Biochemist: The target is a peroxiredoxin family protein from Hydrogenobaculum: MGKLAFVISTQVHEKIQLAAMMASIHATVGGEVLFFVSMNGVLAFQKGKELKDRIIPEGEFSKLMLSKNVPNFINILKQIKMLGDVKIYACSMAMDVLGWHMEDLEEGLFDDVIGLTSFFDMAEDAKIIFV

The starting nanobody, numbered sequentially along its chain, is: QVQLQESGGGLVQAGGSLRLSCAASGTIDRFSIMGWYRQAPGKEREFVATIRSDGTTYYADSVKGRFTISRDNAKNTVYLQMNSLKPEDTAVYYCAVLTGRYFFEVYWGQGTQVTVSS

Modelled complex:
């Protein structure tokens, strides 16, 4: 199976949710998945906040998903790390800008804080999906 | 909710065979994925094989040609036929079912030990 690398640069609920769903499919068929979370994407993973307080809706679908208790991208990502080879990294520049460390992010989800150079090394053979 | 009952693990000599079974109870939709994962001591859980309800199969490279996954949709049961077993196949084997109306509800079994002696 090939490698997929998701670059998450957005706090937009609908976009992160779909990316997590795509990653889930790939992982369950033996694919390798990488996440590199930077820019506003890092804000969507802040520990101690309710989901509605750390995402930005693109449109009506965000509200519908929340009202129907659709499994959110945090839960999806935590599940797929158990299913397959899934690694999730936070961008070091973005963390420095925020003054954040690993303990400021969702517990049990992020594997490390890395720079863009390390990400490109890991993603050399990957299909890269910019979100 | 989905409950999983694994069986078929045990001790076997290298070169031998085992057949694992996992029966799922509860509601499973027609787009479900059933599969097997394994975890050896001191290692992360790894993918072994999955099968879709339409019979499409996926295998890890390390087991391809030796292991065969199959499922009985009427019984909601997935099987793993393991042939030509090697000591490196020694692990706890976990059944997994991905189902649900919002795609990725994942249910895990408690695991069954497979030990391959040299």
């Amino acid at each position: 199976m090939g490698k997929l690398a998701f670059v998450i640069s957005t706090q937009v609920h609908e976009k992160i949710q779909l990316a997590a769903m795509m990653a889930s499919i790939h992982a369950t068929v033996g694919g390798e998945v990488l996440f590199f979370v930077s820019m506003n994407g890092v804000l969507a993973f802040q520990k101690g906040k309710e989901l509605k307080d750390r995402i930005i809706p693109e449109g009506e679908f965000s509200k519908l998903m929340l009202s129907k208790n659709v499994p959110n991208f945090i839960n999806i990502l935590k599940q797929i790390k158990m299913l397959g080879d899934v690694k999730i990294y936070a961008c070091s520049m973005a963390m420095d800008v925020l003054g954040w460390h690993m303990e400021d992010l969702e517990e049990g989800l992020f594997d490390d804080v890395i720079g863009l150079t390390s990400f490109f090394d890991m993603a050399e053979d990957a299909k890269i999906i910019f979100v | 909710q989905v409950q999983l009952q694994e069986s078929g693990g045990g001790l076997v000599q290298a070169g031998g065979s085992l057949r694992l079974s996992c029966a799922a109870s509860g509601t499973i939709d027609r787009f479900s994925i059933m599969g097997w994962y394994r975890q050896a001591p001191g290692k992360e859980r790894e993918f072994v094989a999955t099968i879709r309800s339409d019979g499409t199969t996926y295998y890890a490279d390390s087991v391809k040609g030796r292991f065969t996954i199959s499922r009985d949709n009427a019984k909601n049961t997935v099987y793993l036929q393991m042939n030509s077993l090697k000591p490196e196949d020694t692990a706890v084997y976990y059944c997994a079912v991905l189902t649900g109306r919002y795609f990725f509800e994942v249910y895990w079994g408690q695991g069954t030990q497979v030990t391959v002696s040299s």

How does it sit?

Structural biologist: It covers a largely helical, hydrophobic patch. CDR3 reaches target M21, S24, T28, V70, P71, Q79 and L83, while CDR2 meets T28 and V29. In the framework, Y37 and W108 touch target L83, F47 covers target V29 and G30, and E44 forms a salt bridge with target K87. All structures and binding changes here are computed, not measured, with outcomes reflecting how a prediction model rates each interface.

Biochemist: In CDR3, F104 touches target M21 and S24, and V106 meets target Q79 and L83. What about F104S with V106L?

Structural biologist: It scores above the start and becomes the parent. S104 lies against target P71 and I76, L106 keeps L83, and binder F103 gains a backbone hydrogen bond to target S24. The loop seems to resettle, though either mutation could be responsible.

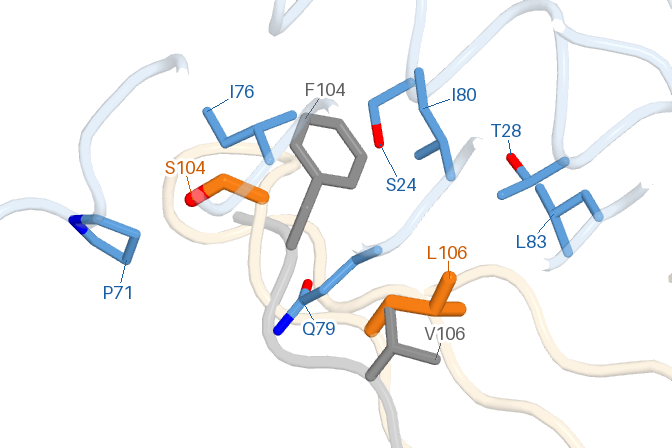
F104S and V106L near target S24, P71, I76 and L83, with old side chains gray, new ones orange and target residues blue. These views use one predicted model apiece and draw its polar contacts as dashes; the description keeps to bonds found in a majority of the models.

Biochemist: CDR1's I33 grazes target I25, T28 and V29, and CDR2's Y58 rests on target M1 and V29. And I33M with Y58H?

Structural biologist: That is predicted to diminish binding. M33 sits closer against target I25 and V29, and H58 keeps both partners, so the contacts leave the drop unexplained.

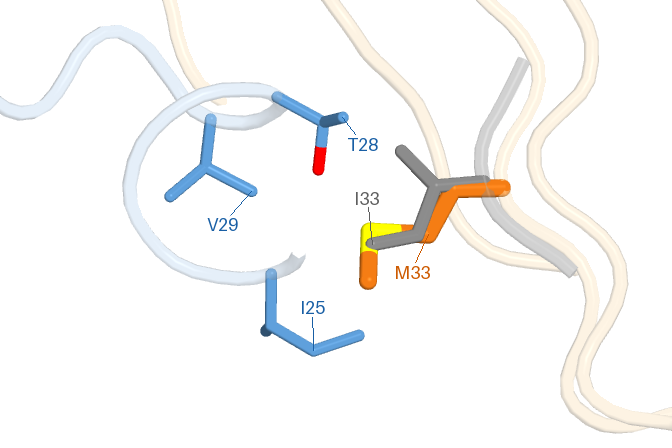
I33M beside target I25, T28 and V29.

Biochemist: What about Y58I with Y102F, where CDR3's Y102 touches target V70 and P71?

Structural biologist: It scores level with the parent, which stays. I58 keeps target M1 and V29, while F102 trades P71 for M21. Neither tyrosine hydroxyl appears essential here.

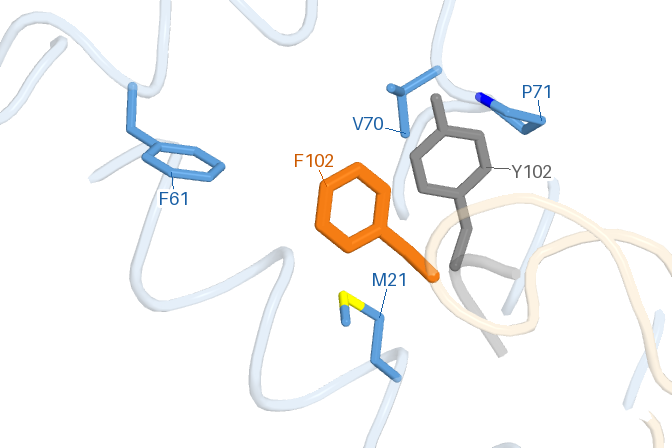
Y102F among target M21, V70 and P71.

Biochemist: S104 adjoins target P71 and I76, and L106 covers L83. Suppose we take S104D and L106K?

Structural biologist: The variant falls far below the parent, with no reliable placement on the target. Burying charges against nonpolar residues probably costs too much lost hydration.

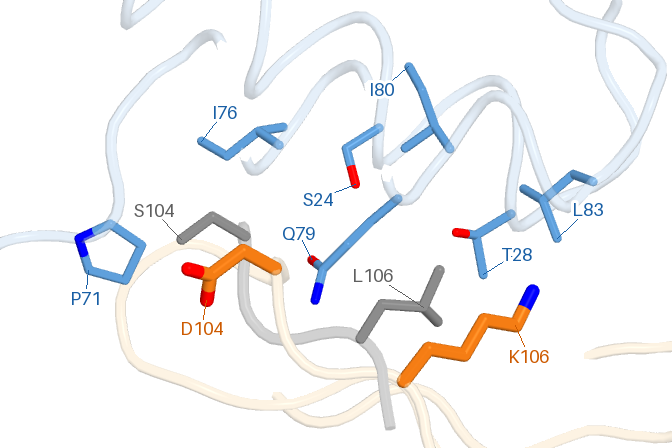
S104D and L106K near target P71, I76 and L83.

Biochemist: Returning to the two residues by target V29, how do I33L and Y58M fare?

Structural biologist: They are predicted to diminish binding sharply. The model cannot dock this variant convincingly, so why such hydrophobic replacements fail is unclear.

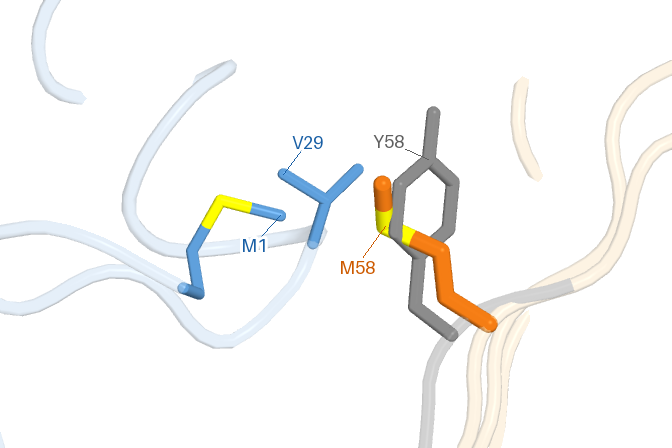
Y58M beside target M1 and V29.

Biochemist: And S104F with L106A, again at target P71, I76 and L83?

Structural biologist: That scores far below the parent. F104 meets target I25 and makes a backbone hydrogen bond to Q79, but A106 reaches only Q79, and binder F103 shifts and loses its bond to target S24. Uncovering L83 or crowding two phenylalanines together could be the cost.

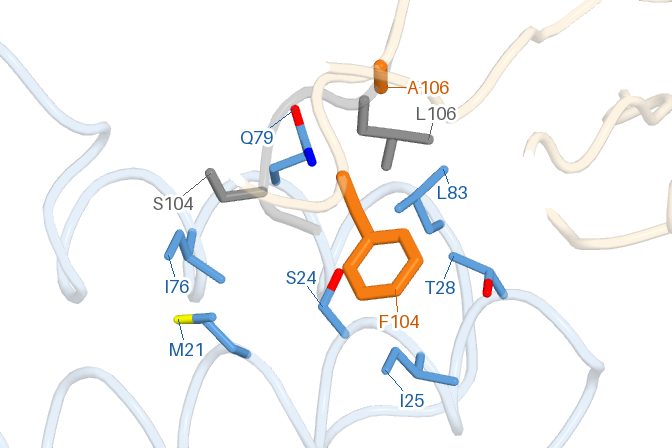
S104F and L106A near target I25, Q79 and L83.

Biochemist: CDR3's L98 touches target I25 and T28. What if L98P accompanies L106P, beside target L83?

Structural biologist: Predicted binding diminishes. P98 meets target T28 and L83, and P106 meets Q79, but binder Y102 leaves target V70 and P71. Prolines restrict the backbone and may distort the loop.

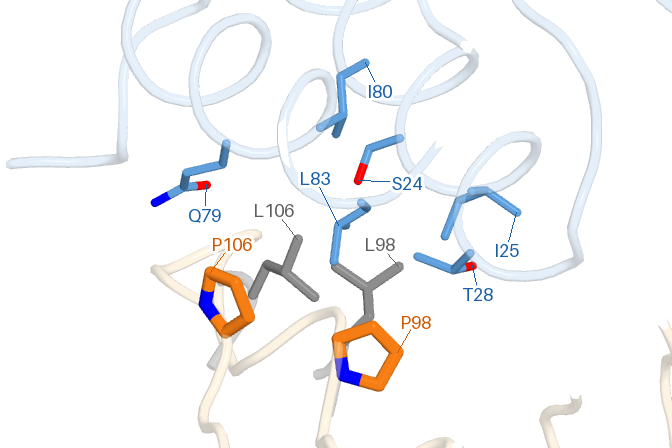
L98P and L106P near target T28, Q79 and L83.

Biochemist: At those same leucines, L98T and L106E?

Structural biologist: The pair lands far below the parent, without a trustworthy binding arrangement. Polar replacements probably suit target I25 and L83 poorly.

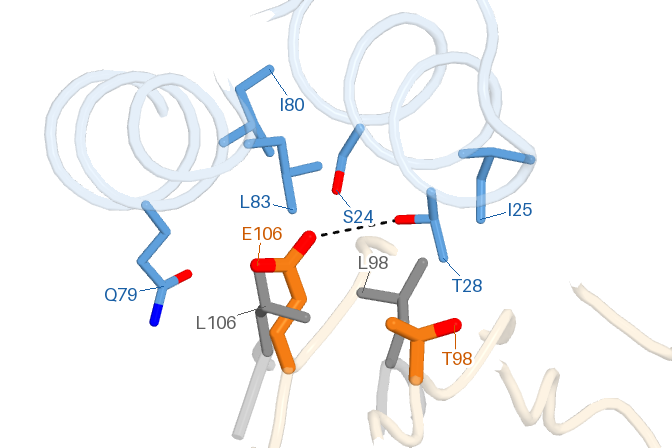
L98T and L106E near target I25, T28 and L83.

Biochemist: CDR2's T50 hydrogen-bonds to the backbone of target T28, which L98 also touches. What of T50I with L98R?

Structural biologist: It scores below the parent. R98 hydrogen-bonds to target S24 and T28, but I50, lacking a hydroxyl, merely leans on V29, and binder F103 loses its bond to target S24. The new bonds apparently fail to repay the losses.

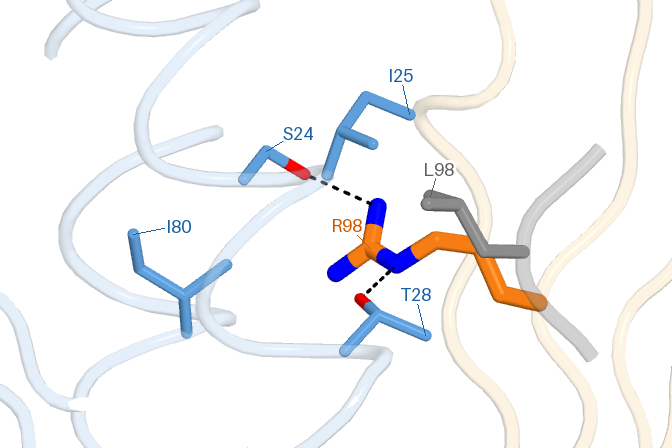
L98R beside target S24, I25 and T28.

Biochemist: Besides that bond, F103 touches target I25. How about F103I, with Y58F over target M1 and V29?

Structural biologist: This is predicted to diminish binding. F58 keeps its partners, and I103 retains target I25 but not the S24 bond. A beta-branched residue might constrain the loop awkwardly.

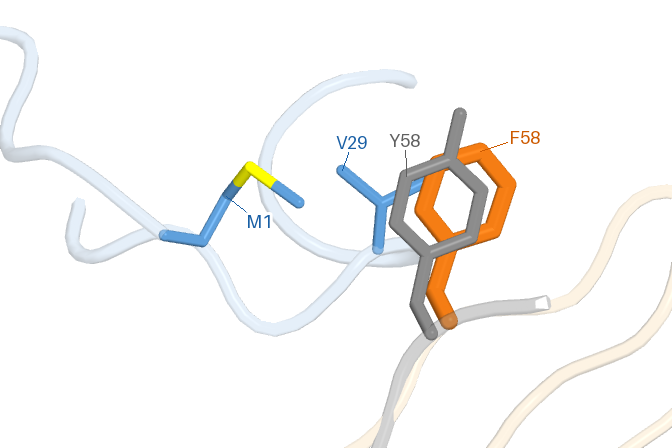
Y58F against target M1 and V29.

Biochemist: Now F103G, at target S24 and I25, with S104F, at P71 and I76?

Structural biologist: It scores far above the parent and replaces it. G103 makes no lasting contact, while F104 spans target M21, I25 and I76 and forms a backbone hydrogen bond to Q79. Glycine may give the ring room to settle, although the earlier S104F variant also lacked L106, so the comparison is imperfect.

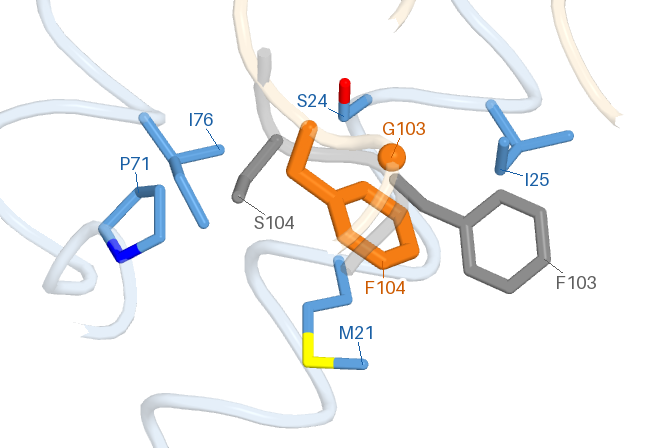
F103G and S104F among target M21, I25 and I76.

Biochemist: In this parent, CDR3's E105 touches target P71. What about E105L, with Y58F at target M1 and V29?

Structural biologist: Predicted binding diminishes greatly. Both replacements keep their partners, but binder F104 loses target I25, and binder L106 loses target Q79. Changing their neighbour may unsettle the loop.

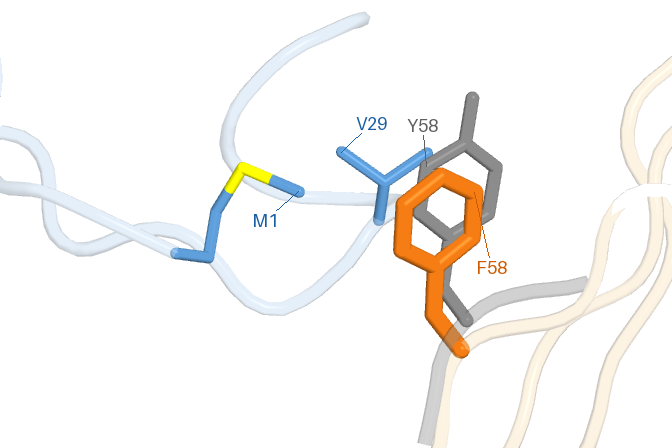
Y58F beside target M1 and V29.

Biochemist: I33 now rests on target T28. And I33S, with Y58S at target M1 and V29?

Structural biologist: That scores far below the parent. S33 disengages, S58 only skims its partners, and binder T50 loses its bond to target T28. Serines are probably too small to cover this edge.

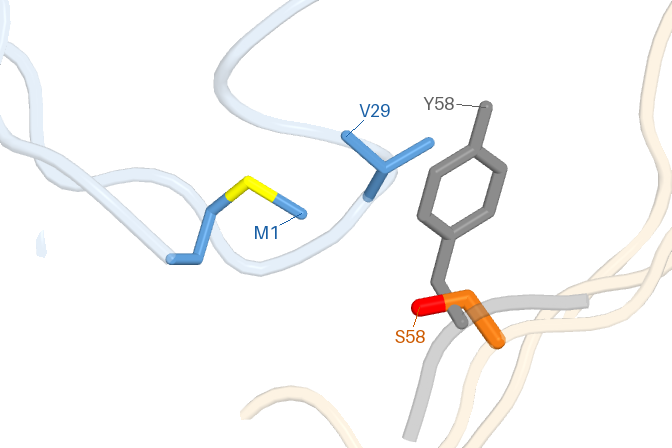
Y58S near target M1 and V29.

Biochemist: I33 and L98 both touch target T28. What do I33L and L98F do?

Structural biologist: They are predicted to diminish binding markedly. L33 just brushes target T28 and V29, F98 adds L83, and binder E105 leaves target P71. The space around T28 may be sensitive to shape.

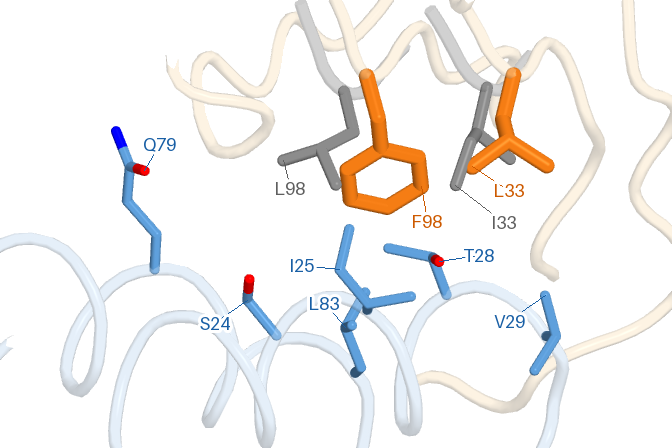
I33L and L98F around target T28, V29 and L83.

Biochemist: Y102 covers target V70 and P71, with E105 also on P71. How about Y102S and E105I?

Structural biologist: The variant scores below the parent. I105 keeps target P71, but S102 hardly reaches it and loses V70, while binder F104 loses target I76. Removing the ring plausibly leaves this loop less covered.

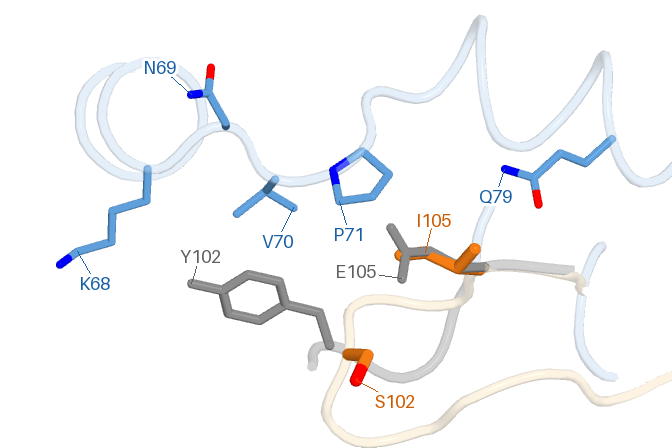
Y102S and E105I near target V70 and P71.

Biochemist: Take Y58L, at target M1 and V29, with L98G, at T28?

Structural biologist: It drops far below the parent, and the predicted docking is uncertain. Glycine could leave a cavity and loosen CDR3, but Y58L may contribute too.

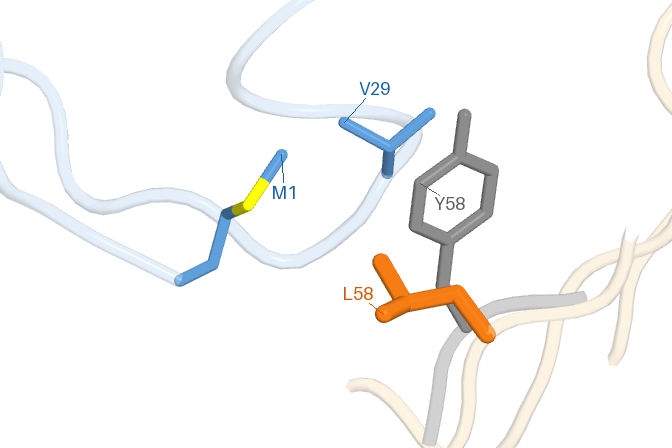
Y58L beside target M1 and V29.

Biochemist: CDR2's R52 has no consistent partner. What about R52L, with Y58F again at target M1 and V29?

Structural biologist: This is predicted to boost binding and becomes the parent. L52 lightly brushes target V29, F58 keeps its contacts, and binder F104 adds target S24. Removing an unpaired charge beside a nonpolar patch may help, but neither mutation is isolated.

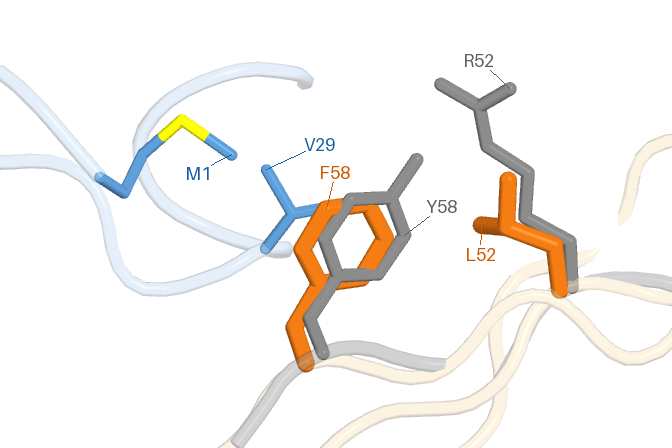
R52L and Y58F near target M1 and V29.

Biochemist: And Y102F, at target V70 and P71, with F104V, where the ring spans target M21, S24, I25 and I76?

Structural biologist: It scores below the parent. F102 keeps both partners, but V104 gives up target S24 and I25 while gaining P71, and binder T50 loses its bond to target T28. Valine probably underfills the ring's space.

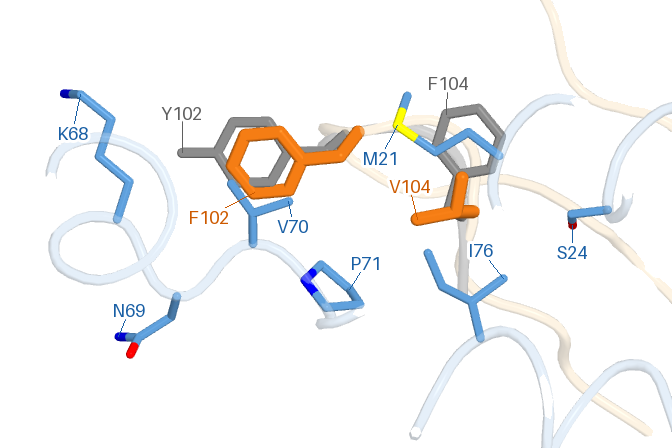
Y102F and F104V among target M21, S24, P71 and I76.

Biochemist: Which design comes out best overall?

Structural biologist: The one carrying R52L, Y58F, F103G and V106L, with F104 restored. It scores far above the start, with a confidently predicted interface: QVQLQESGGGLVQAGGSLRLSCAASGTIDRFSIMGWYRQAPGKEREFVATILSDGTTFYADSVKGRFTISRDNAKNTVYLQMNSLKPEDTAVYYCAVLTGRYGFELYWGQGTQVTVSS

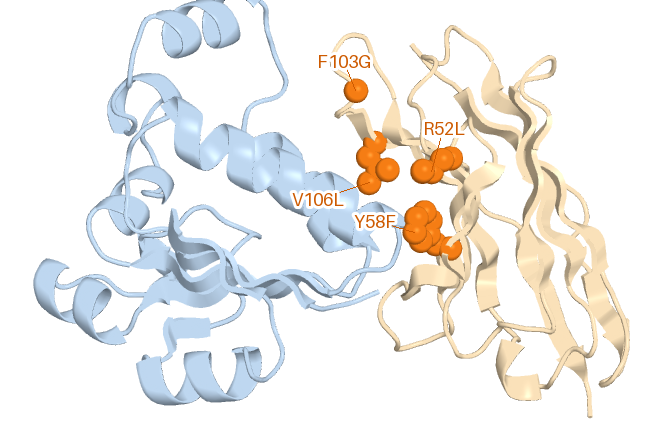
The final complex, with the target pale blue, the binder pale orange and side chains differing from the start as orange spheres.

Biochemist: So what does this target want?

Structural biologist: The predictions favor fitted hydrophobic coverage. In CDR3, that means F104 against target M21, I25 and I76 with glycine at 103, leucines at 98 and 106 on target T28 and L83, and an aromatic at 102 over target V70 and P71. Keeping E105 is favored too. Elsewhere, I33 meets target T28, a large residue at 58 covers target M1 and V29, and leucine seems to suit 52. Binder Y37 and T50 hydrogen-bond to the target's T28 backbone, while framework F47, W108 and the E44 salt bridge complete the interface.

The predictions disfavor charges at 104 and 106, polar or tiny residues at 98, prolines replacing the CDR3 leucines, and serines at 33 and 58. Because mutations came in pairs, each single-position preference remains an inference.